# Reading a nanobody interface with HigA, one side chain at a time

Greasy side chains favor burial, while charged ones give up water reluctantly unless they find a partner. A binder must accommodate both at this site on the bacterial addiction module antidote protein of the HigA family, where a largely helical surface sets phenylalanines and leucines beside aspartate and arginine.

Target sequence: MDNLKFTPVHPGEILLEDFLEPMGISQEQLAQDIAVSARRIGEVIRGKRPIAADLSLRLSRYFGLSERFWLNLQARYDLEVEKDRLAERLESEVKVRSIGQMAPMPA

Starting nanobody (VHH) sequence: QVQLQESGGGLVQPGGSLRLSCAASGFTSGISFYSWVRQAPGEGREWVSGILFGSKFKDYADSVKGRFTIARDNVKNTLYLLMDSLKSDDTAVYYCAKAKNDPDWSDLSEYDSWGQGTQVTVSS

Predicted complex (target, then binder):
Amino acid sequence: MDNLKFTPVHPGEILLEDFLEPMGISQEQLAQDIAVSARRIGEVIRGKRPIAADLSLRLSRYFGLSERFWLNLQARYDLEVEKDRLAERLESEVKVRSIGQMAPMPA
Amino acid sequence: QVQLQESGGGLVQPGGSLRLSCAASGFTSGISFYSWVRQAPGEGREWVSGILFGSKFKDYADSVKGRFTIARDNVKNTLYLLMDSLKSDDTAVYYCAKAKNDPDWSDLSEYDSWGQGTQVTVSS
């Protein structure tokens, strides 16, 4: 079932498989209902286009979700993709600042 | 206002399986987000899995992916957590919880209804 282990899941795939298909909503009907082009919806679903803030607001209103739902999925996807690209470089190239050494909070 | 009741916990050997249930009662409408959250002895609460009522959206913590399955029975208004390949690290009290709004599903401060919990113990 879960062929996506360790592979980032684009929010467009979630939109199609977890919302539209089970609810019987076509991409064309969605586009009409939220006043965006069907082309834009298709590009998102195919993973060619991110869900930007404006689309997140429209989708969240449409499905009765918090305005952040789709942006959070997009942010997770973006981070997972970038972590895969950075591999070991993040730890080797970027220092961790010692907060306790610089400015302890007053007691 | 939703009332949640977990059941199905117990003692199981490593590699074993359990099915937890969460019966939801009270008035609900529209899309709702439910999660399983666990608390191991001496530790804070850890989000395990979530499901969005009204869709097929499900999500899992990395520590349980491939071993746990969240499911829902729409007729009985019951949530399940099917736990396979259990390990000693899975020992915890398991809670069912419902979000106030559709939250970042990993942010536990967004949940406003909690069950009483059911104990799962995995011991050799």

All structures and binding effects here are computed, so experiments might show something different. Residues are numbered sequentially along each chain, not by an antibody scheme. Each design adds a binder mutation to the incumbent, the best design so far, and is compared with it.

## 1. S55Y

Binder S55, in the CDR2 loop, rests against target F19. With tyrosine here, the nanobody is predicted to associate less readily than the incumbent. No reliable bound arrangement emerges, so the new contacts are unknown, but a large ring may not fit where serine does. The starting design stays.

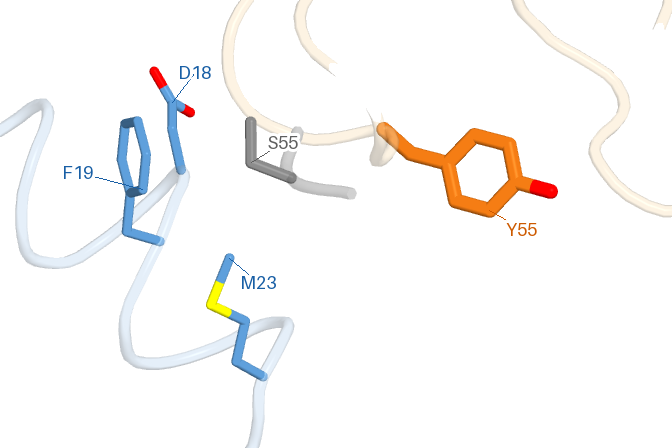
S55Y overlaid on the incumbent's pose, with the old side chain gray, the new one orange, and target D18, F19 and M23 blue. The close-ups each come from a single predicted structure, whose polar contacts are dashed; the description keeps to bonds found in a majority of the models.

## 2. D59T

Binder D59, also in CDR2, forms a salt bridge with target R76. D59T is likely a setback. The variant's placement is uncertain, but neutral threonine cannot pair charges with arginine, which plausibly explains the loss.

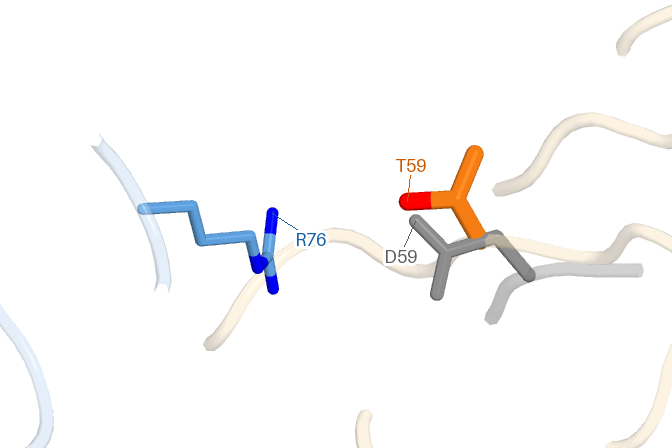
D59T beside target R76.

## 3. D104E

In CDR3, binder D104 has no consistent contact with the target. After D104E, the binder is expected to hold on about as tightly as the incumbent does. The longer glutamate grazes target R68 and N72, apparently too lightly to matter, and the mutation is not carried forward.

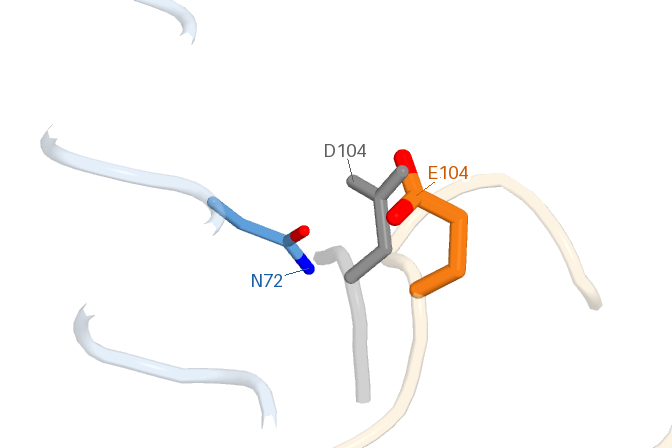
D104E with target N72.

## 4. L52T

Binder L52, in CDR2, nestles against target F19, L65 and F69. L52T is classed as lowering predicted affinity. Its binding geometry is unresolved. Threonine is shorter and more polar than leucine, so it probably covers this greasy patch less well. Leucine stays.

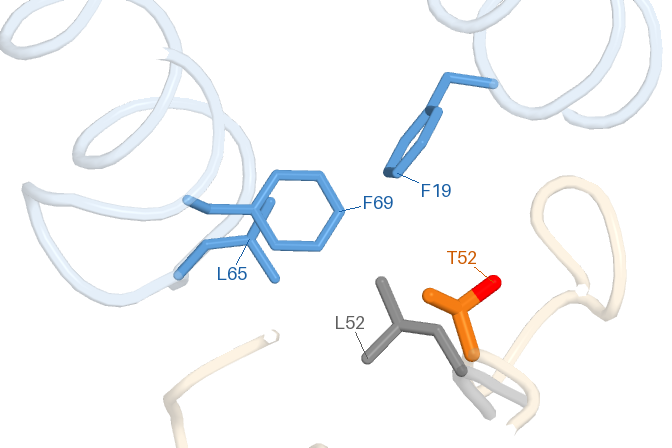
L52T superimposed on the incumbent's pose, with target F19, L65 and F69.

## 5. D59G

This mutation removes the binder side chain that pairs with target R76. The variant is modelled as associating less readily than the incumbent. There is no dependable structure to inspect, but losing the charge is the simplest explanation, and glycine may also loosen the local backbone.

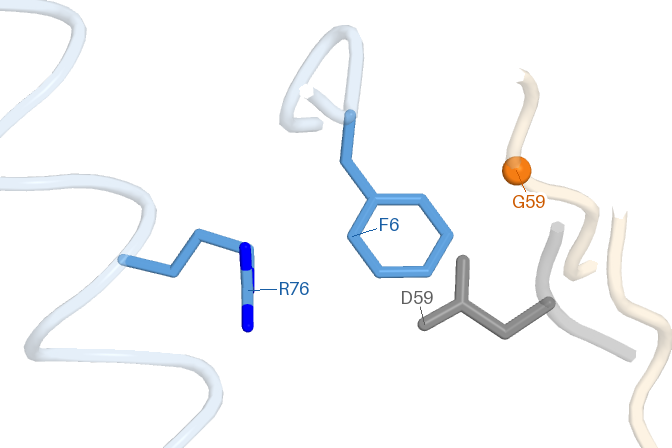
D59G with target F6 and R76.

## 6. L52R

Arginine replaces the binder leucine that lies against target F19, L65 and F69. L52R is likely a major setback. The nanobody cannot be placed with confidence. A long, charged side chain would presumably pay heavily for shedding water among these nonpolar residues.

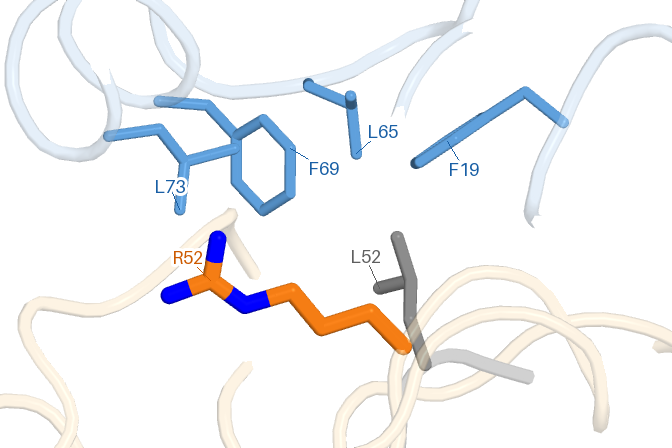
L52R laid onto the incumbent's pose, with target F19, L65, F69 and L73.

## 7. F57K

The ring of binder F57, in CDR2, contacts target I14, F19, F69 and L73. After F57K, the binder is predicted to hold on far more loosely than the incumbent does. No trustworthy geometry results. Lysine lacks the broad ring face and brings a charge to a hydrophobic cluster, and both probably count against it.

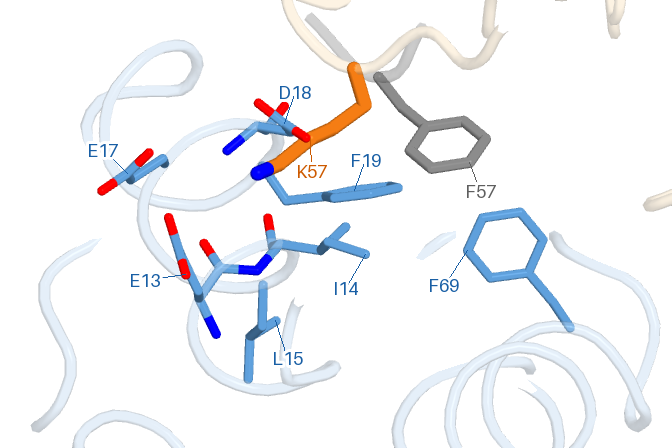
K of F57K overlaid on the incumbent's pose, with target residues including I14, D18, F19 and F69.

## 8. F57Y

Tyrosine adds a hydroxyl to the binder ring that meets target I14, F19, F69 and L73. F57Y is computed to be affinity-lowering. Its contacts are uncertain, but keeping the ring may explain why the loss is smaller than with lysine, while the hydroxyl may lack room or a hydrogen-bond partner. Phenylalanine stays.

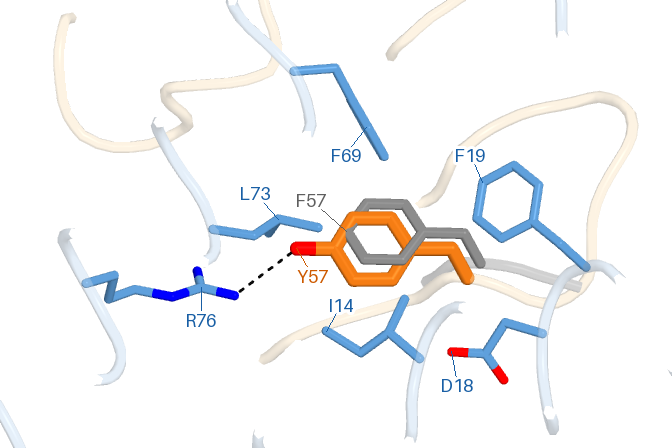
F57Y among target I14, D18, F19, F69, L73 and R76.

## 9. D102F

Binder D102, in CDR3, touches target L65 and S66 and hydrogen-bonds to S66 through its own backbone. The D102F variant is predicted to associate about as readily as the incumbent. Phenylalanine gives up those contacts and leans on target F69 instead, perhaps an even trade. Aspartate is retained.

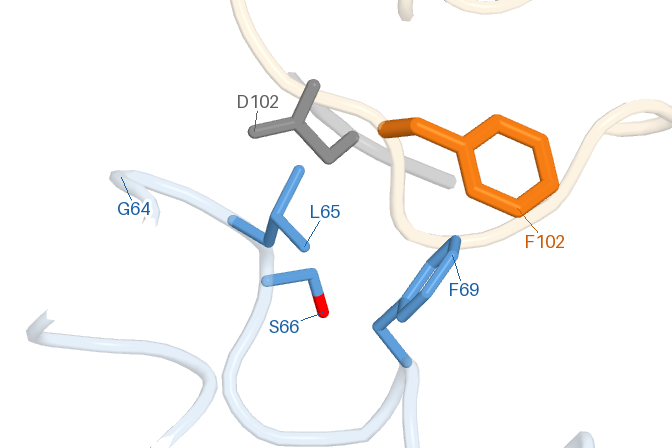
D102F with target G64, L65, S66 and F69.

## 10. L52N

Asparagine puts an amide where binder L52 meets target F19, L65 and F69. L52N is likely a large step backward. The bound arrangement is unclear. Because asparagine branches much as leucine does, the result suggests that a similar outline cannot substitute for nonpolar character.

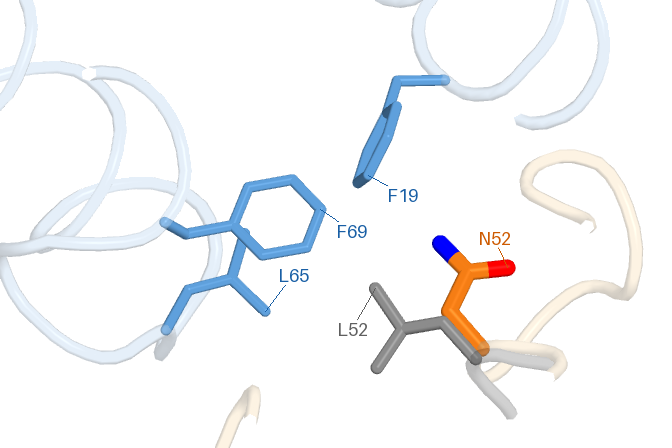
L52N superimposed on the incumbent's pose, with target F19, L65 and F69.

## 11. D59N

The binder carboxylate that pairs with target R76 becomes a neutral amide. After D59N, the binder's predicted grip is looser than the incumbent's. Although the new contacts cannot be established, the comparison is informative: asparagine nearly preserves aspartate's size and shape, which points to charge as the useful feature.

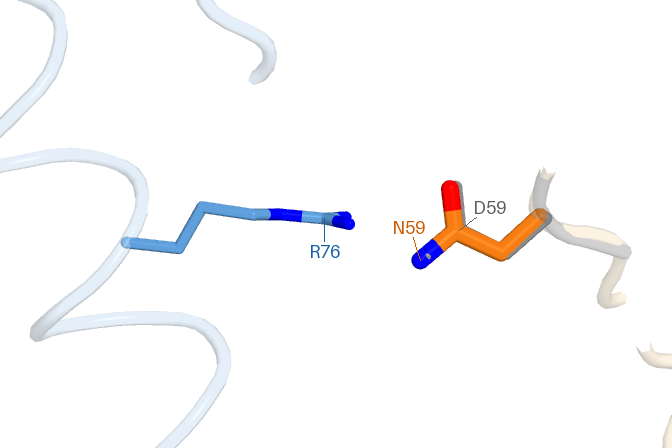
D59N laid onto the incumbent's pose beside target R76.

## 12. D59S

Serine offers a small hydroxyl in place of binder D59, the salt-bridge partner of target R76. D59S is rated as reducing modelled affinity. Its placement is again doubtful, and a hydroxyl seems an inadequate stand-in for a negative charge. The starting design is still the incumbent.

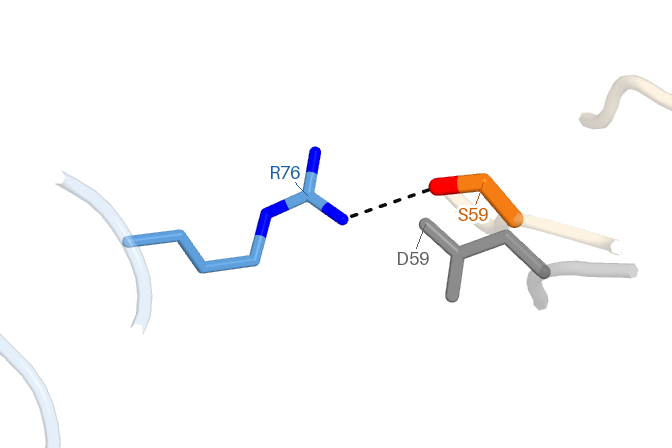
D59S with target R76.

## 13. S55T

Threonine adds a methyl group to binder S55, which touches target F19. The variant is predicted to associate far more readily than the incumbent and takes its place.

T55 still rests on target F19, so the contacts alone do not explain the size of the gain. The methyl may fill a small gap that tyrosine would overfill, or branching near the backbone may steady the loop.

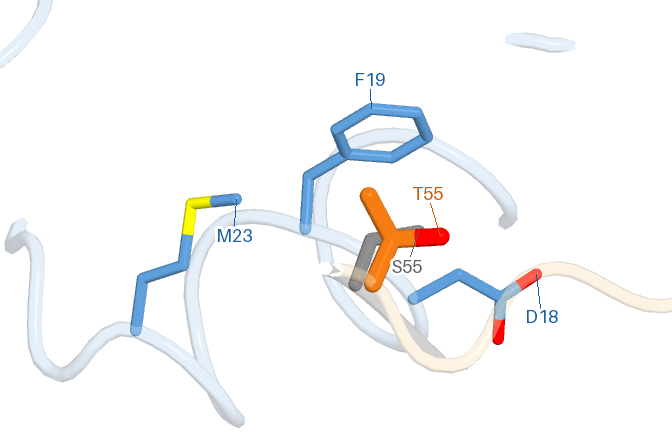
S55T with target D18, F19 and M23.

## 14. D59Y

With T55 now in the binder, tyrosine replaces the aspartate paired with target R76. D59Y is likely a severe setback and is dropped. No convincing bound structure emerges. Like the other neutral replacements it forfeits the charge, and its bulk may also crowd the interface.

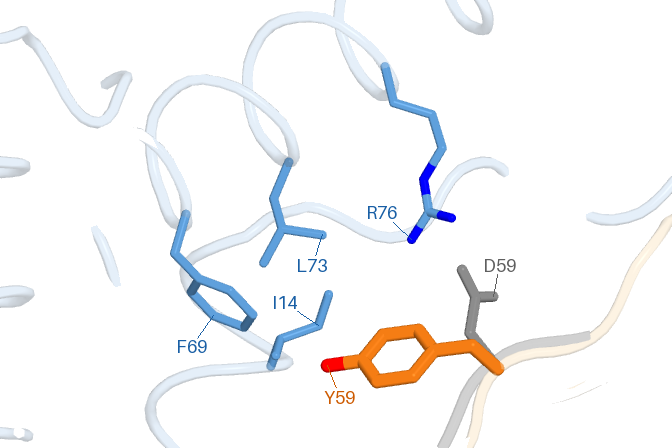
D59Y overlaid on the incumbent's pose, with target I14, F69, L73 and R76.

## 15. P103S

Binder P103, in CDR3, lies against target F69. After P103S, the binder is expected to hold on more tightly than the incumbent does, so the design carrying both S55T and P103S takes over.

S103 contacts target R68, and its backbone hydrogen-bonds to target N72. Neighboring binder D102 gains a hydrogen bond to the backbone of target S66 and a contact with target F69. Proline restricts backbone angles and has no amide hydrogen, so replacing it plausibly lets the loop settle into a better hydrogen-bonding position.

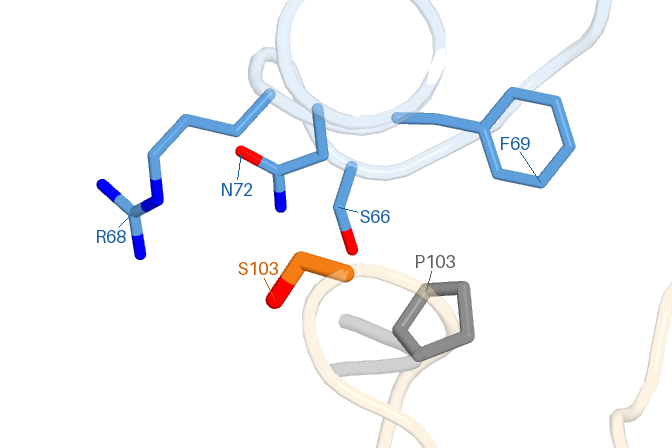
P103S with target S66, R68, F69 and N72.

## 16. L52Q

In this incumbent, binder L52 touches target F19 and F69. L52Q is computed to lower affinity sharply and is not kept. Where glutamine would sit is unresolved, but its polar end probably suits these aromatic rings as poorly as those of asparagine and arginine do.

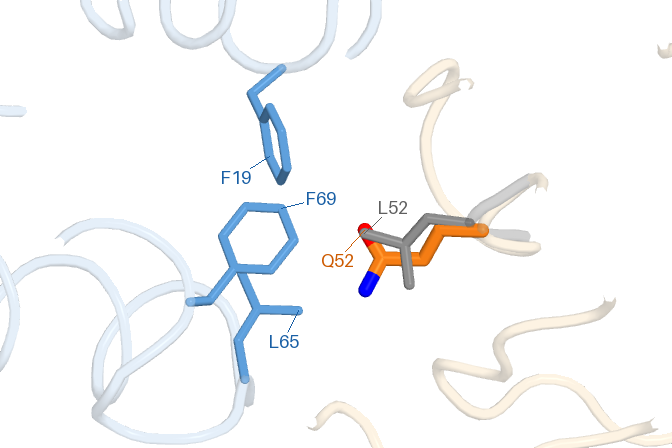
L52Q laid onto the incumbent's pose, with target F19, L65 and F69.

## 17. D59K

Lysine reverses the charge of binder D59, which pairs with target R76. The variant is predicted to associate less readily than the incumbent, so aspartate stays.

K59 finds no lasting target contact. Elsewhere, binder S103 gains a hydrogen bond to target S66, and binder W105 leaves target F69 and gains contact with target R76. These shifts may cushion the loss of the salt bridge, but apparently do not repay it.

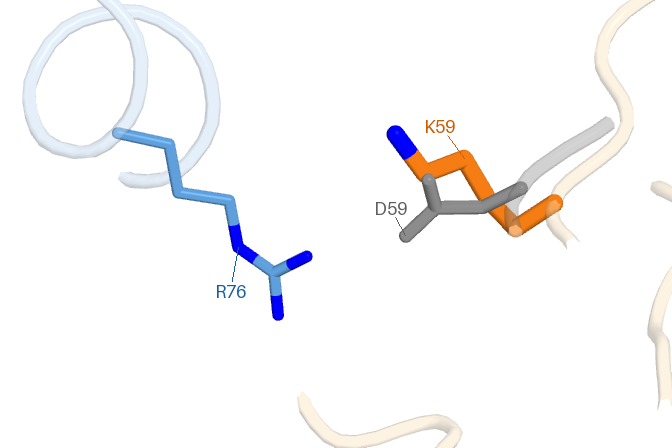
D59K beside target R76.

## 18. K56H

Binder K56, in CDR2, lies against target D18 and P22 and shares a backbone-to-backbone hydrogen bond with D18. K56H is likely a wash, leaving the incumbent in place. Histidine preserves all these contacts, probably because the hydrogen bond uses no side-chain atoms and either residue supplies enough surface.

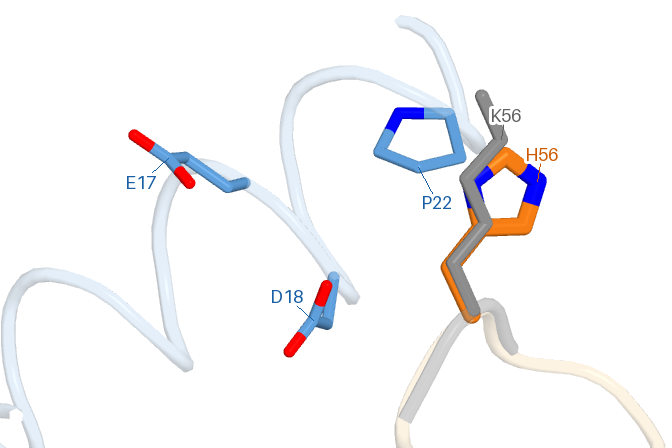
K56H with target E17, D18 and P22.

## What this target wants from a binder

The best design overall carries S55T and P103S. It is predicted to bind far better than the start, with moderate confidence in its modelled interface.

Final sequence: QVQLQESGGGLVQPGGSLRLSCAASGFTSGISFYSWVRQAPGEGREWVSGILFGTKFKDYADSVKGRFTIARDNVKNTLYLLMDSLKSDDTAVYYCAKAKNDSDWSDLSEYDSWGQGTQVTVSS

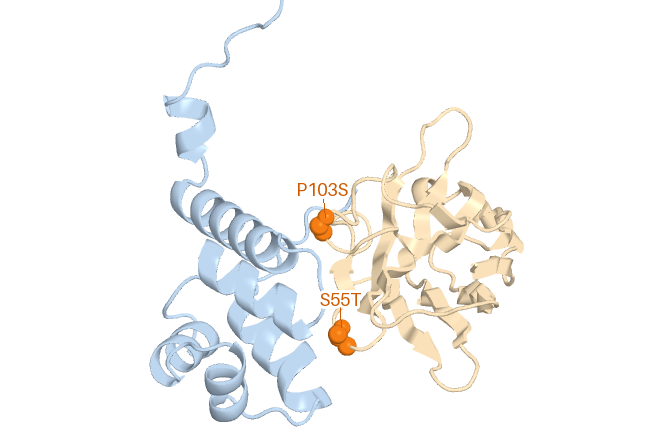
The final complex, with the target pale blue, the binder pale orange, and the side chains introduced by S55T and P103S as orange spheres.

The predictions favor a nonpolar CDR2 core, with binder L52 against target F19 and F69, and binder F57 against target I14, F69 and L73. Avoid polar or charged replacements at either position, since even a hydroxyl added to the ring is disfavored. At binder position 55, beside target F19, compact threonine is strongly preferred to serine, while bulky tyrosine fares worse than serine.

They also favor aspartate at binder position 59, opposite target R76. Every neutral or positive replacement tried lowers predicted binding. Binder position 56 appears more forgiving, keeping its backbone bond to target D18 with either lysine or histidine.

In CDR3, the predictions prefer serine to proline at binder position 103, with hydrogen bonds from the loop to target S66 and N72. Binder W105 covers target F69 and L73, although no mutation tests its contribution. Phenylalanine at binder position 102 and glutamate at 104 are each tolerated in the starting design, but neither brings a predicted gain.